Engineer: An exposed phenylalanine, with several arginines nearby, marks this site on methylated-DNA--protein-cysteine methyltransferase, a DNA repair protein from Coemansia.

The target sequence is: MTKITTTAKTSRHFSGTPRSAAHSRLYAKAVRPATIDDDVETTKHYPESLQERKLFASPRTHRPVTGFQYRVYDVCRQIPLGHYSTYKAIADHLGSGPRVVGNALSKNPFCPLPIPCHRVLTSDRYIGGFSGDTNSKIFFKKAKLEKEGLAFDDSGFLCESMQQSRFFGEFK

The starting minibinder, 63 residues long, is: QMLSQDDLNFIRESIIEDVEKKKGGKKVTLEEFLAEAKDYGYSESDPNYQELKKLFLAYLAAQ

Predicted starting complex, target first:
Amino acid sequence: MTKITTTAKTSRHFSGTPRSAAHSRLYAKAVRPATIDDDVETTKHYPESLQERKLFASPRTHRPVTGFQYRVYDVCRQIPLGHYSTYKAIADHLGSGPRVVGNALSKNPFCPLPIPCHRVLTSDRYIGGFSGDTNSKIFFKKAKLEKEGLAFDDSGFLCESMQQSRFFGEFK
Amino acid sequence: QMLSQDDLNFIRESIIEDVEKKKGGKKVTLEEFLAEAKDYGYSESDPNYQELKKLFLAYLAAQ
Repeated sequence: MTKITTTAKTSRHFSGTPRSAAHSRLYAKAVRPATIDDDVETTKHYPESLQERKLFASPRTHRPVTGFQYRVYDVCRQIPLGHYSTYKAIADHLGSGPRVVGNALSKNPFCPLPIPCHRVLTSDRYIGGFSGDTNSKIFFKKAKLEKEGLAFDDSGFLCESMQQSRFFGEFK
Repeated sequence: QMLSQDDLNFIRESIIEDVEKKKGGKKVTLEEFLAEAKDYGYSESDPNYQELKKLFLAYLAAQ
């Protein structure tokens, strides 16, 4: 069972995590929307104080945004334009796990600004899901990142030349 | 490393939601919840696993 990693040999030097064959298969099966609707997004109001946060109810879920969600969003907010981070990097900063961080980002009612959840990729630098969808909505995520100066290959992975230079992981 | 109660509540809810989606909305059993917690990375020896189990049992009792 020793050779599953051969397809990621060169990529490992730049990203540290071999490319997932499952991610390549997901991307190959994803259905591109007929149009990429890159609407002009107004910056959403982000509750800053504890009191504002207690009163805010997400228009997406009709439920309060939890303290954990706000901690994830406060970290995600730090990712600068033209850069990206990973679910794992955010999780490591919070002492949490990448899957639960992904769940919090999938419910983000402050997307894409001021909480840029589209700037968060998987550890192997695959585009990943967007708004809880791993199919057609990933192309909206890709379009947003391309406008911000990032480039992806035909398999949905961030171009190798950018994986080190555009990574942001120094969260406060 | 022990997660906060707020974090654990979010995780419990996330696990329940994921299992419910797999079952088409049917009631989540303890066995299914715990299997999903392991898929989230919480082994049986992790104190967070035990706390997640406790929170799920409280959720069931409140049904």

How do they meet?

Analyst: Every structure and binding outcome here comes from computational prediction, with nothing measured. The binder's first helix lays Phe10 against target Phe68, Gln69, Val100, Asn103 and Ala104. Around it, binder acids pair with target bases: Asp6 and Asp7 with Arg71, Glu13 with Arg63, Glu17 with Arg63 and Lys107, and Asp18 with Arg99. The second helix brings Glu36 and Tyr40 to target Arg99. This design is our first reference, meaning the best so far.

Engineer: What does Leu3Glu do, in the binder's opening loop?

Analyst: The variant is expected to be a much weaker binder. Leu3 only grazes target Gly95 and Ser96, yet with glutamate the binder has no reliable placement. Such light contacts do not explain so large a loss.

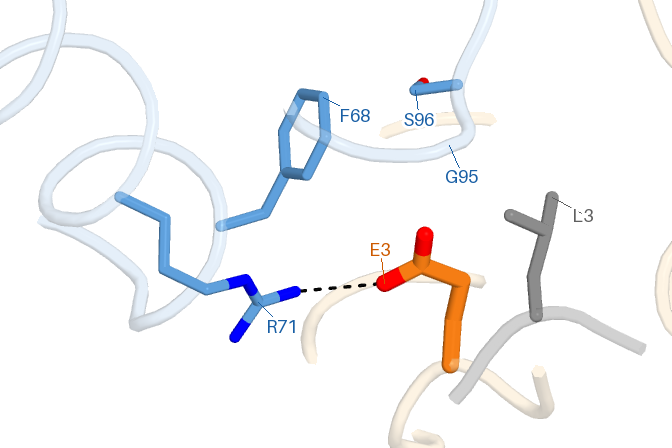
Leu3Glu is shown with the old side chain gray, the new one orange, and target Phe68, Arg71, Gly95 and Ser96 blue. Here and below, any dashes link polar atoms that lie close in one sampled model; the text goes by what most predictions agree on, which may be fewer bonds.

Engineer: And Asp39Asn, in the second helix?

Analyst: A weaker binder is expected. Either side chain just brushes target Arg99, but binder Asp6 loses its Arg71 salt bridge, its contact against Gly67 and its hydrogen bond to the Phe68 backbone. Removing negative charge near an arginine may hurt, though the link to those losses is unclear.

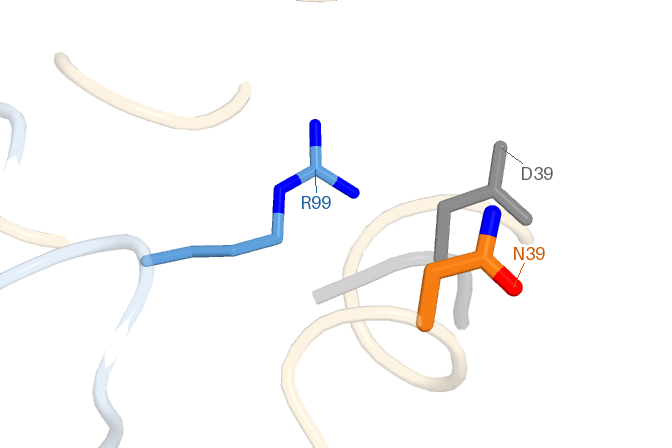
Asp39Asn is shown with target Arg99.

Engineer: What about Asp6Ile, in the first helix?

Analyst: It is expected to be a weaker binder. Isoleucine leans on target Phe68, but cannot reproduce aspartate's Arg71 salt bridge or its hydrogen bonds to the Gly67 and Phe68 backbone. The binder shifts, its Asp7 trading Arg71 for Ser96 and Val100 while Glu13 and Asp18 lose their salt bridges. An acid here probably helps position the helix.

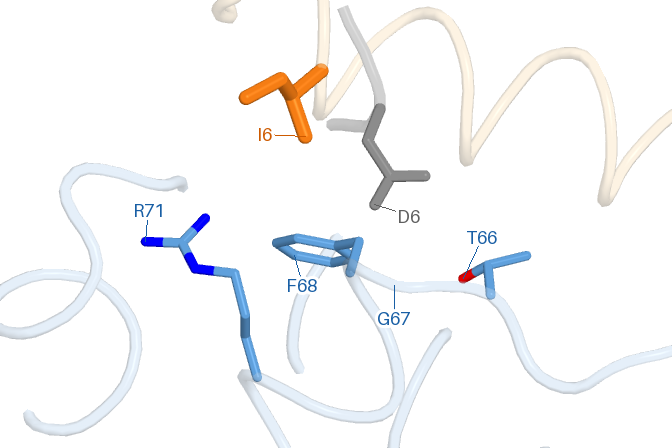
Asp6Ile appears beside target Thr66, Gly67, Phe68 and Arg71.

Engineer: How does Asp6Glu/Tyr40Phe/Ala58Glu fare?

Analyst: This one is expected to be a far weaker binder, and it finds no dependable position. Position 6 stays acidic but lengthens, position 40 loses the hydroxyl suited to bonding with target Asn103, and a charge replaces third-helix Ala58, which has no steady target contact. The variant cannot separate these effects.

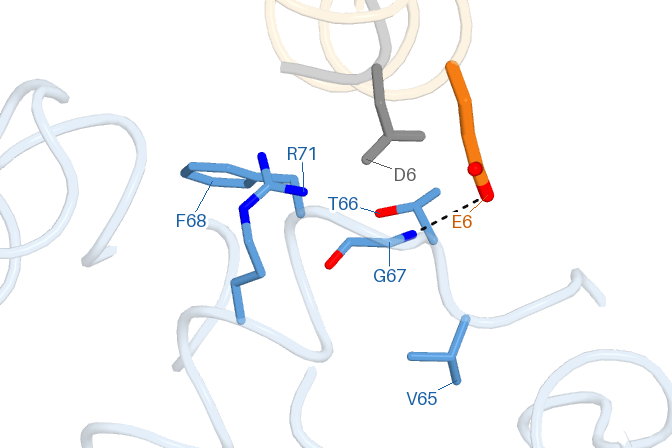
Asp6Glu is drawn with target Val65, Thr66, Gly67, Phe68 and Arg71.

Engineer: What comes of Leu3Asp/Glu17Val/Tyr40Trp?

Analyst: A much weaker binder is expected, with no settled arrangement on the target. Valine cannot make Glu17's salt bridges to target Arg63 and Lys107, and tryptophan may be too bulky where tyrosine rests on Arg99 and Val100. The loop edit could also contribute.

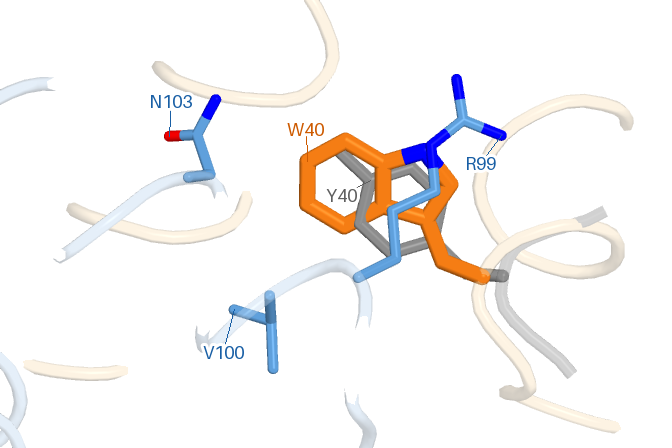
Tyr40Trp is shown with target Arg99, Val100 and Asn103.

Engineer: And Leu3Ala/Phe10Trp/Glu13Thr?

Analyst: The combination is expected to be a far weaker binder, and its placement is uncertain. A larger ring might crowd Phe10's seat between target Phe68 and Asn103, while threonine lacks the charge that pairs Glu13 with Arg63. No single edit can be blamed.

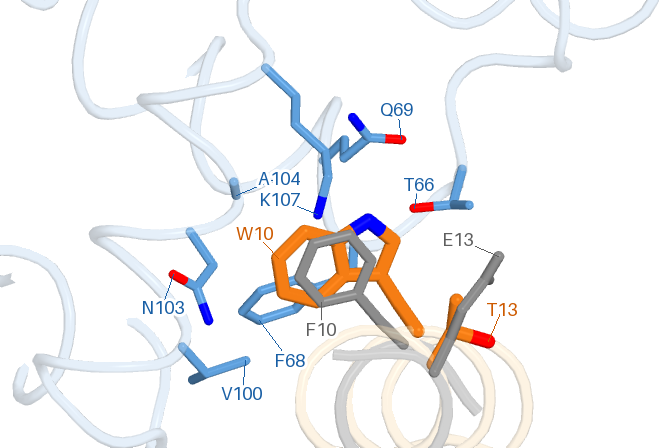
Phe10Trp/Glu13Thr appears with target residues including Phe68, Gln69, Val100 and Asn103.

Engineer: What happens with Glu17Asp/Asp39Glu?

Analyst: The expectation is a weaker binder, despite the unchanged charge. The shorter Asp17 keeps target Lys107 but loses Arg63, while Glu39 merely skims Arg99, as aspartate does. Reach at position 17 is the likelier cause, since a salt bridge needs a suitable distance as well as opposite charges.

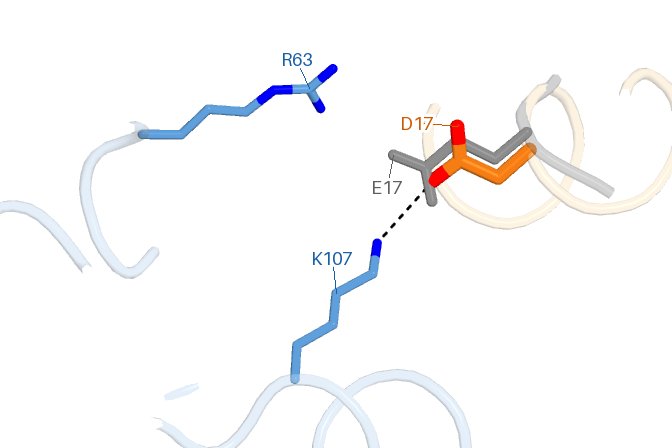
Glu17Asp is drawn with target Arg63 and Lys107.

Engineer: How about Leu3Gly/Phe10Tyr/Glu36Asp?

Analyst: That is expected to be a weaker binder. Tyr10 keeps phenylalanine's target neighbours, adds Thr66 and hydrogen-bonds to Asn103, which also gains a bond from binder Ser14 but loses one from Tyr40. Asp36 still pairs with target Arg99, and Gly3 lies lightly against Arg71. These contacts leave the decline unexplained, though burying a hydroxyl or loosening the loop could carry a cost.

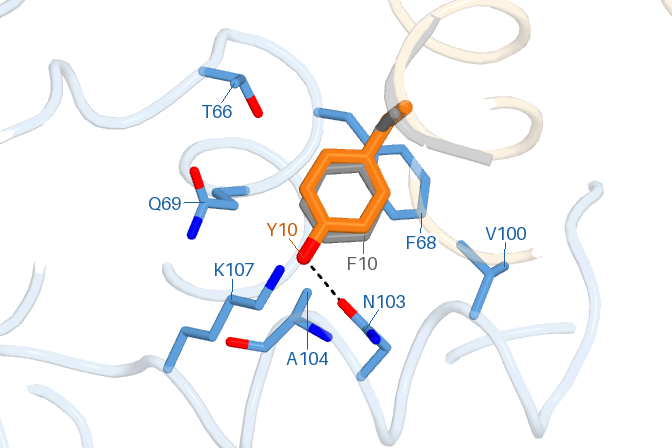
Phe10Tyr is shown among target residues including Thr66, Phe68, Val100 and Asn103.

Engineer: What does Glu36Gln/Asp39Ser do, in the second helix?

Analyst: It is expected to make a much weaker binder, with no trustworthy bound arrangement. In the reference, Glu36 forms a salt bridge with target Arg99 and Asp39 sits at that arginine's edge. Both replacements are neutral, suggesting that negative charge in this region matters.

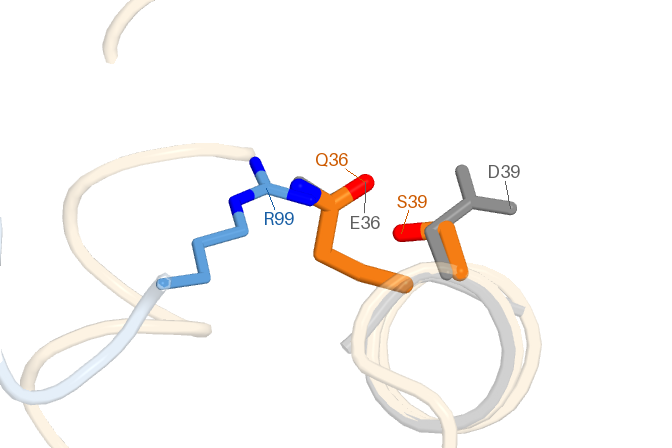
Glu36Gln/Asp39Ser is laid onto the reference's pose beside target Arg99.

Engineer: And Asp6Glu/Glu36His/Tyr40Thr?

Analyst: Here a weaker binder is expected. Glu6 only grazes target Thr66 and Gly67, His36 meets Arg99 with a hydrogen bond in place of a salt bridge, and Thr40 touches Gly97 and Val100 without tyrosine's hold on Arg99. Binder Asp7, Ser14 and Tyr42 gain hydrogen bonds, but Glu13 and Asp18 lose their salt bridges and Phe10 leaves target Asn103. The new bonds apparently do not repay the lost charge pairs.

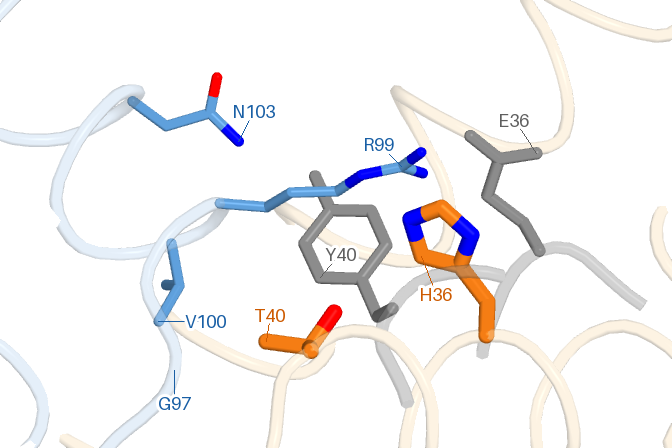
Glu36His/Tyr40Thr appears with target Gly97, Arg99, Val100 and Asn103.

Engineer: What about Asp7Leu/Glu13Gln, in the first helix?

Analyst: The pair is expected to give a far weaker binder, which cannot be placed with confidence. Asp7 rests against target Phe68 and pairs with Arg71, while Glu13 pairs with Arg63. Leucine might suit the ring, but losing both charges plausibly outweighs that.

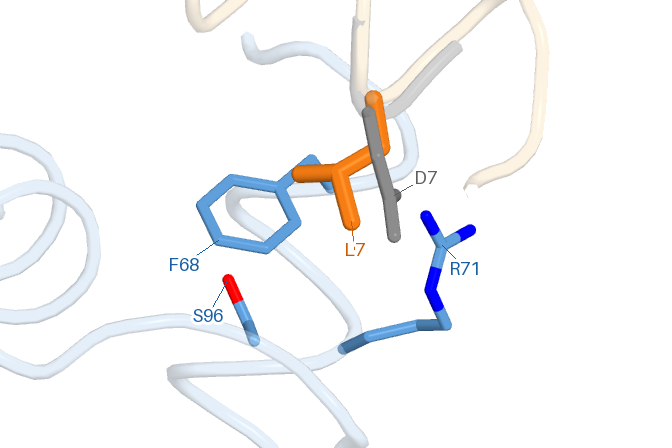
Asp7Leu is overlaid on the reference's pose with target Phe68, Arg71 and Ser96.

Engineer: How does Phe10Leu/Glu13Ala compare?

Analyst: A much weaker binder is expected, and no convincing complex emerges. Leucine is hydrophobic but lacks the broad, flat face that Phe10 offers the patch around target Phe68. Alanine also gives up the Arg63 salt bridge, so either edit could be responsible.

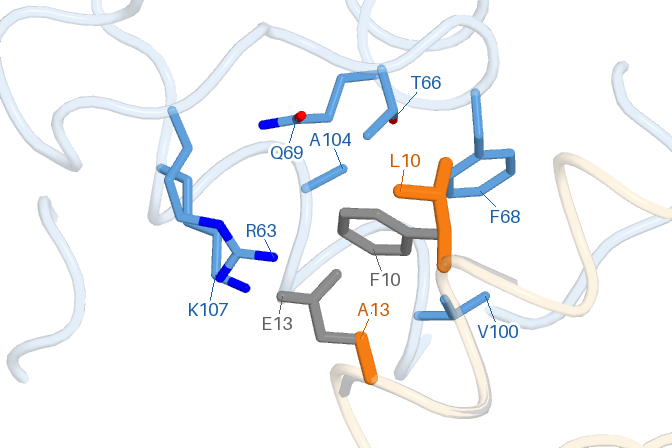
Phe10Leu/Glu13Ala is laid onto the reference's pose with target residues including Arg63, Phe68 and Val100.

Engineer: And Ile11Ala, in the first helix?

Analyst: This variant is expected to be a much stronger binder, and it becomes the reference. Isoleucine presses against target Val100, whereas alanine hardly reaches it, and binder Ser14 gains a hydrogen bond to target Asn103. The smaller side chain may let the helix settle better, and alanine also favors helical structure. More hydrophobic contact is not always an advantage.

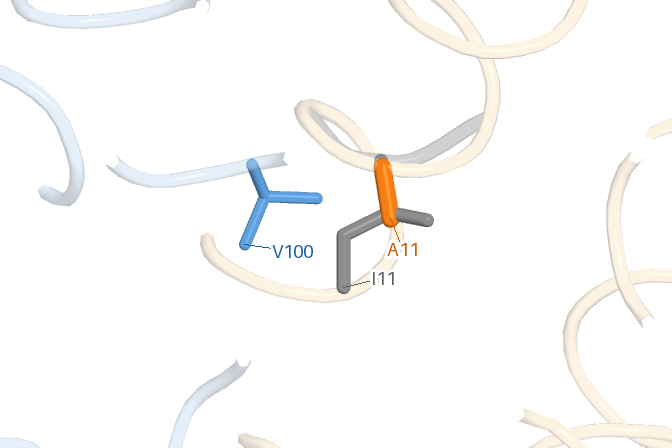
Ile11Ala is shown with target Val100.

Engineer: With Ala11 carried forward, what does Phe10Val/Tyr40Gln do?

Analyst: It is expected to be a far weaker binder, lacking any well-defined position. In the reference, Phe10 fills its usual seat and also reaches target Lys107, while Tyr40 covers Arg99 and Val100. Small valine and polar glutamine probably cannot replace those two aromatic surfaces.

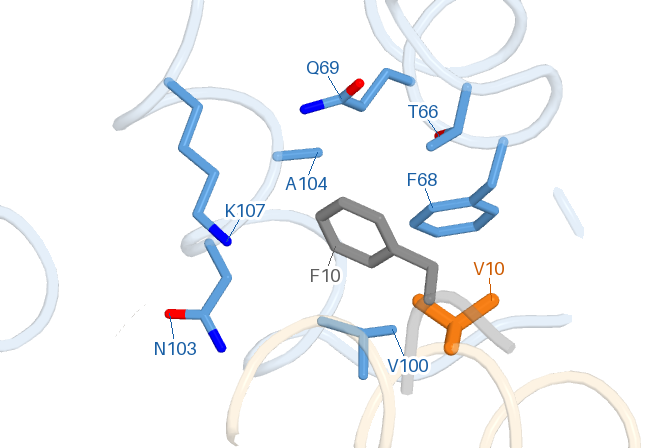
Phe10Val is drawn with target residues including Phe68, Val100, Asn103 and Lys107.

Engineer: What about Asp6Glu/Ser14Ala/Asp18Glu, along the first helix?

Analyst: A stronger binder is expected, so all three edits join the reference. Glu6 keeps target Gly67 and Arg71 and makes the backbone hydrogen bonds to Gly67 and Phe68 that Asp6 lacks in the Ala11 design. Glu18 keeps the Arg99 salt bridge and adds a hydrogen bond to target Ser131. Ala14 still touches Asn103 without serine's hydrogen bond, while binder Glu17 gains one there and Phe10 leaves Lys107. Longer acids and better helix formers may both help. Asp6Glu also occurs in two variants predicted to be weaker, so it cannot take the credit alone.

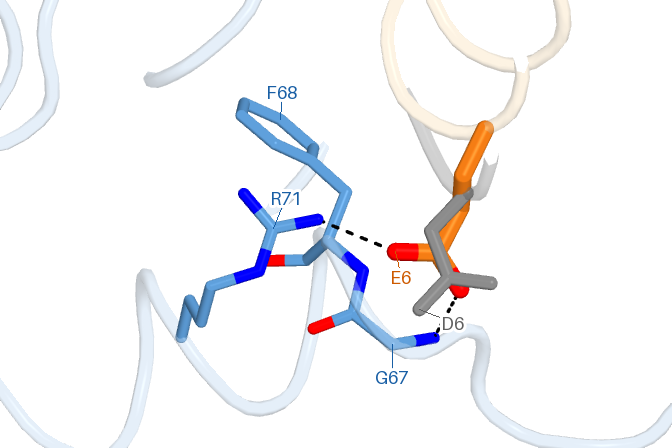
Asp6Glu appears with target Gly67, Phe68 and Arg71.

Engineer: How does Leu3Ala/Phe10Glu/Ala11Met fare?

Analyst: The result is expected to be a much weaker binder, with no credible docking arrangement. Glutamate puts a charge where Phe10 meets target Phe68, Gln69, Asn103 and Ala104, and methionine returns bulk beside Val100. Both seem unfavorable, though neither is separated from the shortening of Leu3 near Gly95 and Ser96.

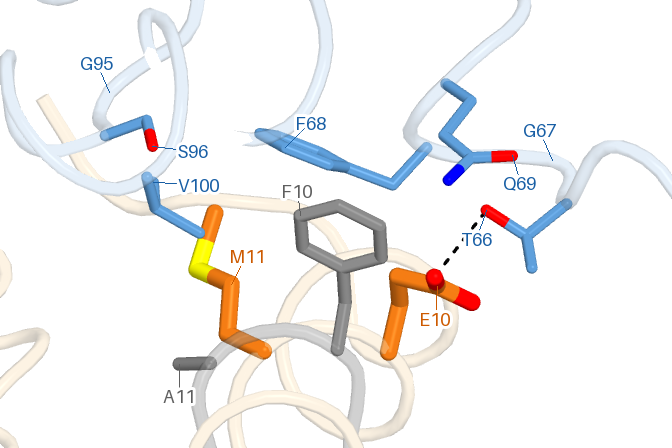
Phe10Glu/Ala11Met is shown with target residues including Phe68, Gln69 and Val100.

Engineer: And Met2Leu/Tyr40Phe?

Analyst: It is expected to be a stronger binder and becomes the reference. Neither side chain at loop position 2 has a lasting target contact. Phe40 lies against target Arg99 and Val100 just as tyrosine does. Tyr40 no longer bonds to Asn103 in the preceding reference, so its hydroxyl may be dispensable there. That could explain the contrast with the earlier variant containing Tyr40Phe, but neither isolates the edit.

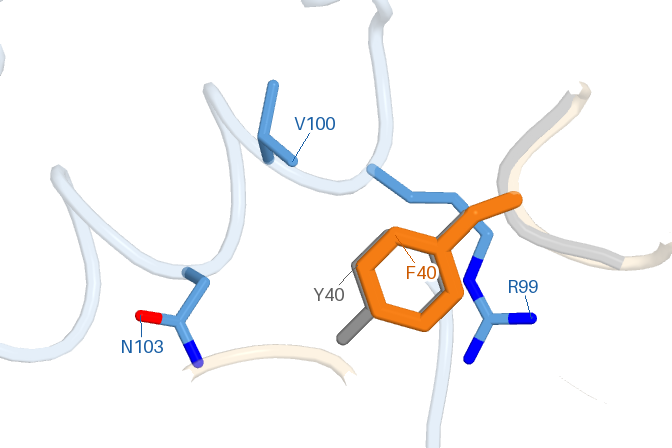
Tyr40Phe is drawn with target Arg99, Val100 and Asn103.

Engineer: Which design is best overall?

Analyst: The one carrying Met2Leu/Asp6Glu/Ile11Ala/Ser14Ala/Asp18Glu/Tyr40Phe. It is expected to be a much stronger binder than the start, and its interface is predicted with confidence.

Its sequence is: QLLSQEDLNFAREAIIEEVEKKKGGKKVTLEEFLAEAKDFGYSESDPNYQELKKLFLAYLAAQ

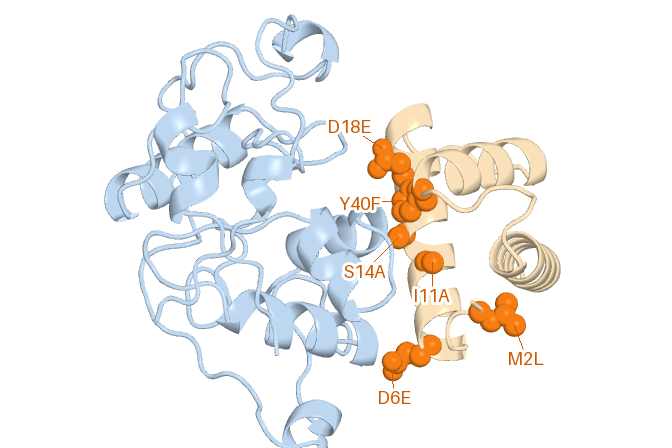
The whole final complex shows the target pale blue, the binder pale orange and the side chains that differ from the start as orange spheres.

Engineer: What does this target want from a binder?

Analyst: The predictions favor two aromatic contacts surrounded by acids. Binder Phe10 sits among target Phe68, Gln69, Val100, Asn103 and Ala104, and Phe40 covers Arg99 and Val100. Small residues suit the space nearby, most clearly alanine at position 11, with Ala14 supported only in combination.

Among the binder's acids, Glu6 and Asp7 meet target Arg71, with Glu6 also holding the Gly67 and Phe68 backbone. Glu13 meets Arg63, Glu17 meets Lys107 and Asn103, and Glu18 and Glu36 share Arg99. Binder Lys22 lies near that arginine, a possible repulsion that no variant tests.

The predictions disfavor neutralizing the acids at positions 6 or 39, isoleucine at 11 and glutamate at 3. Variants that replace Phe10, shorten Glu17 or remove other interface acids are also predicted to be weaker, although those edits always come with others.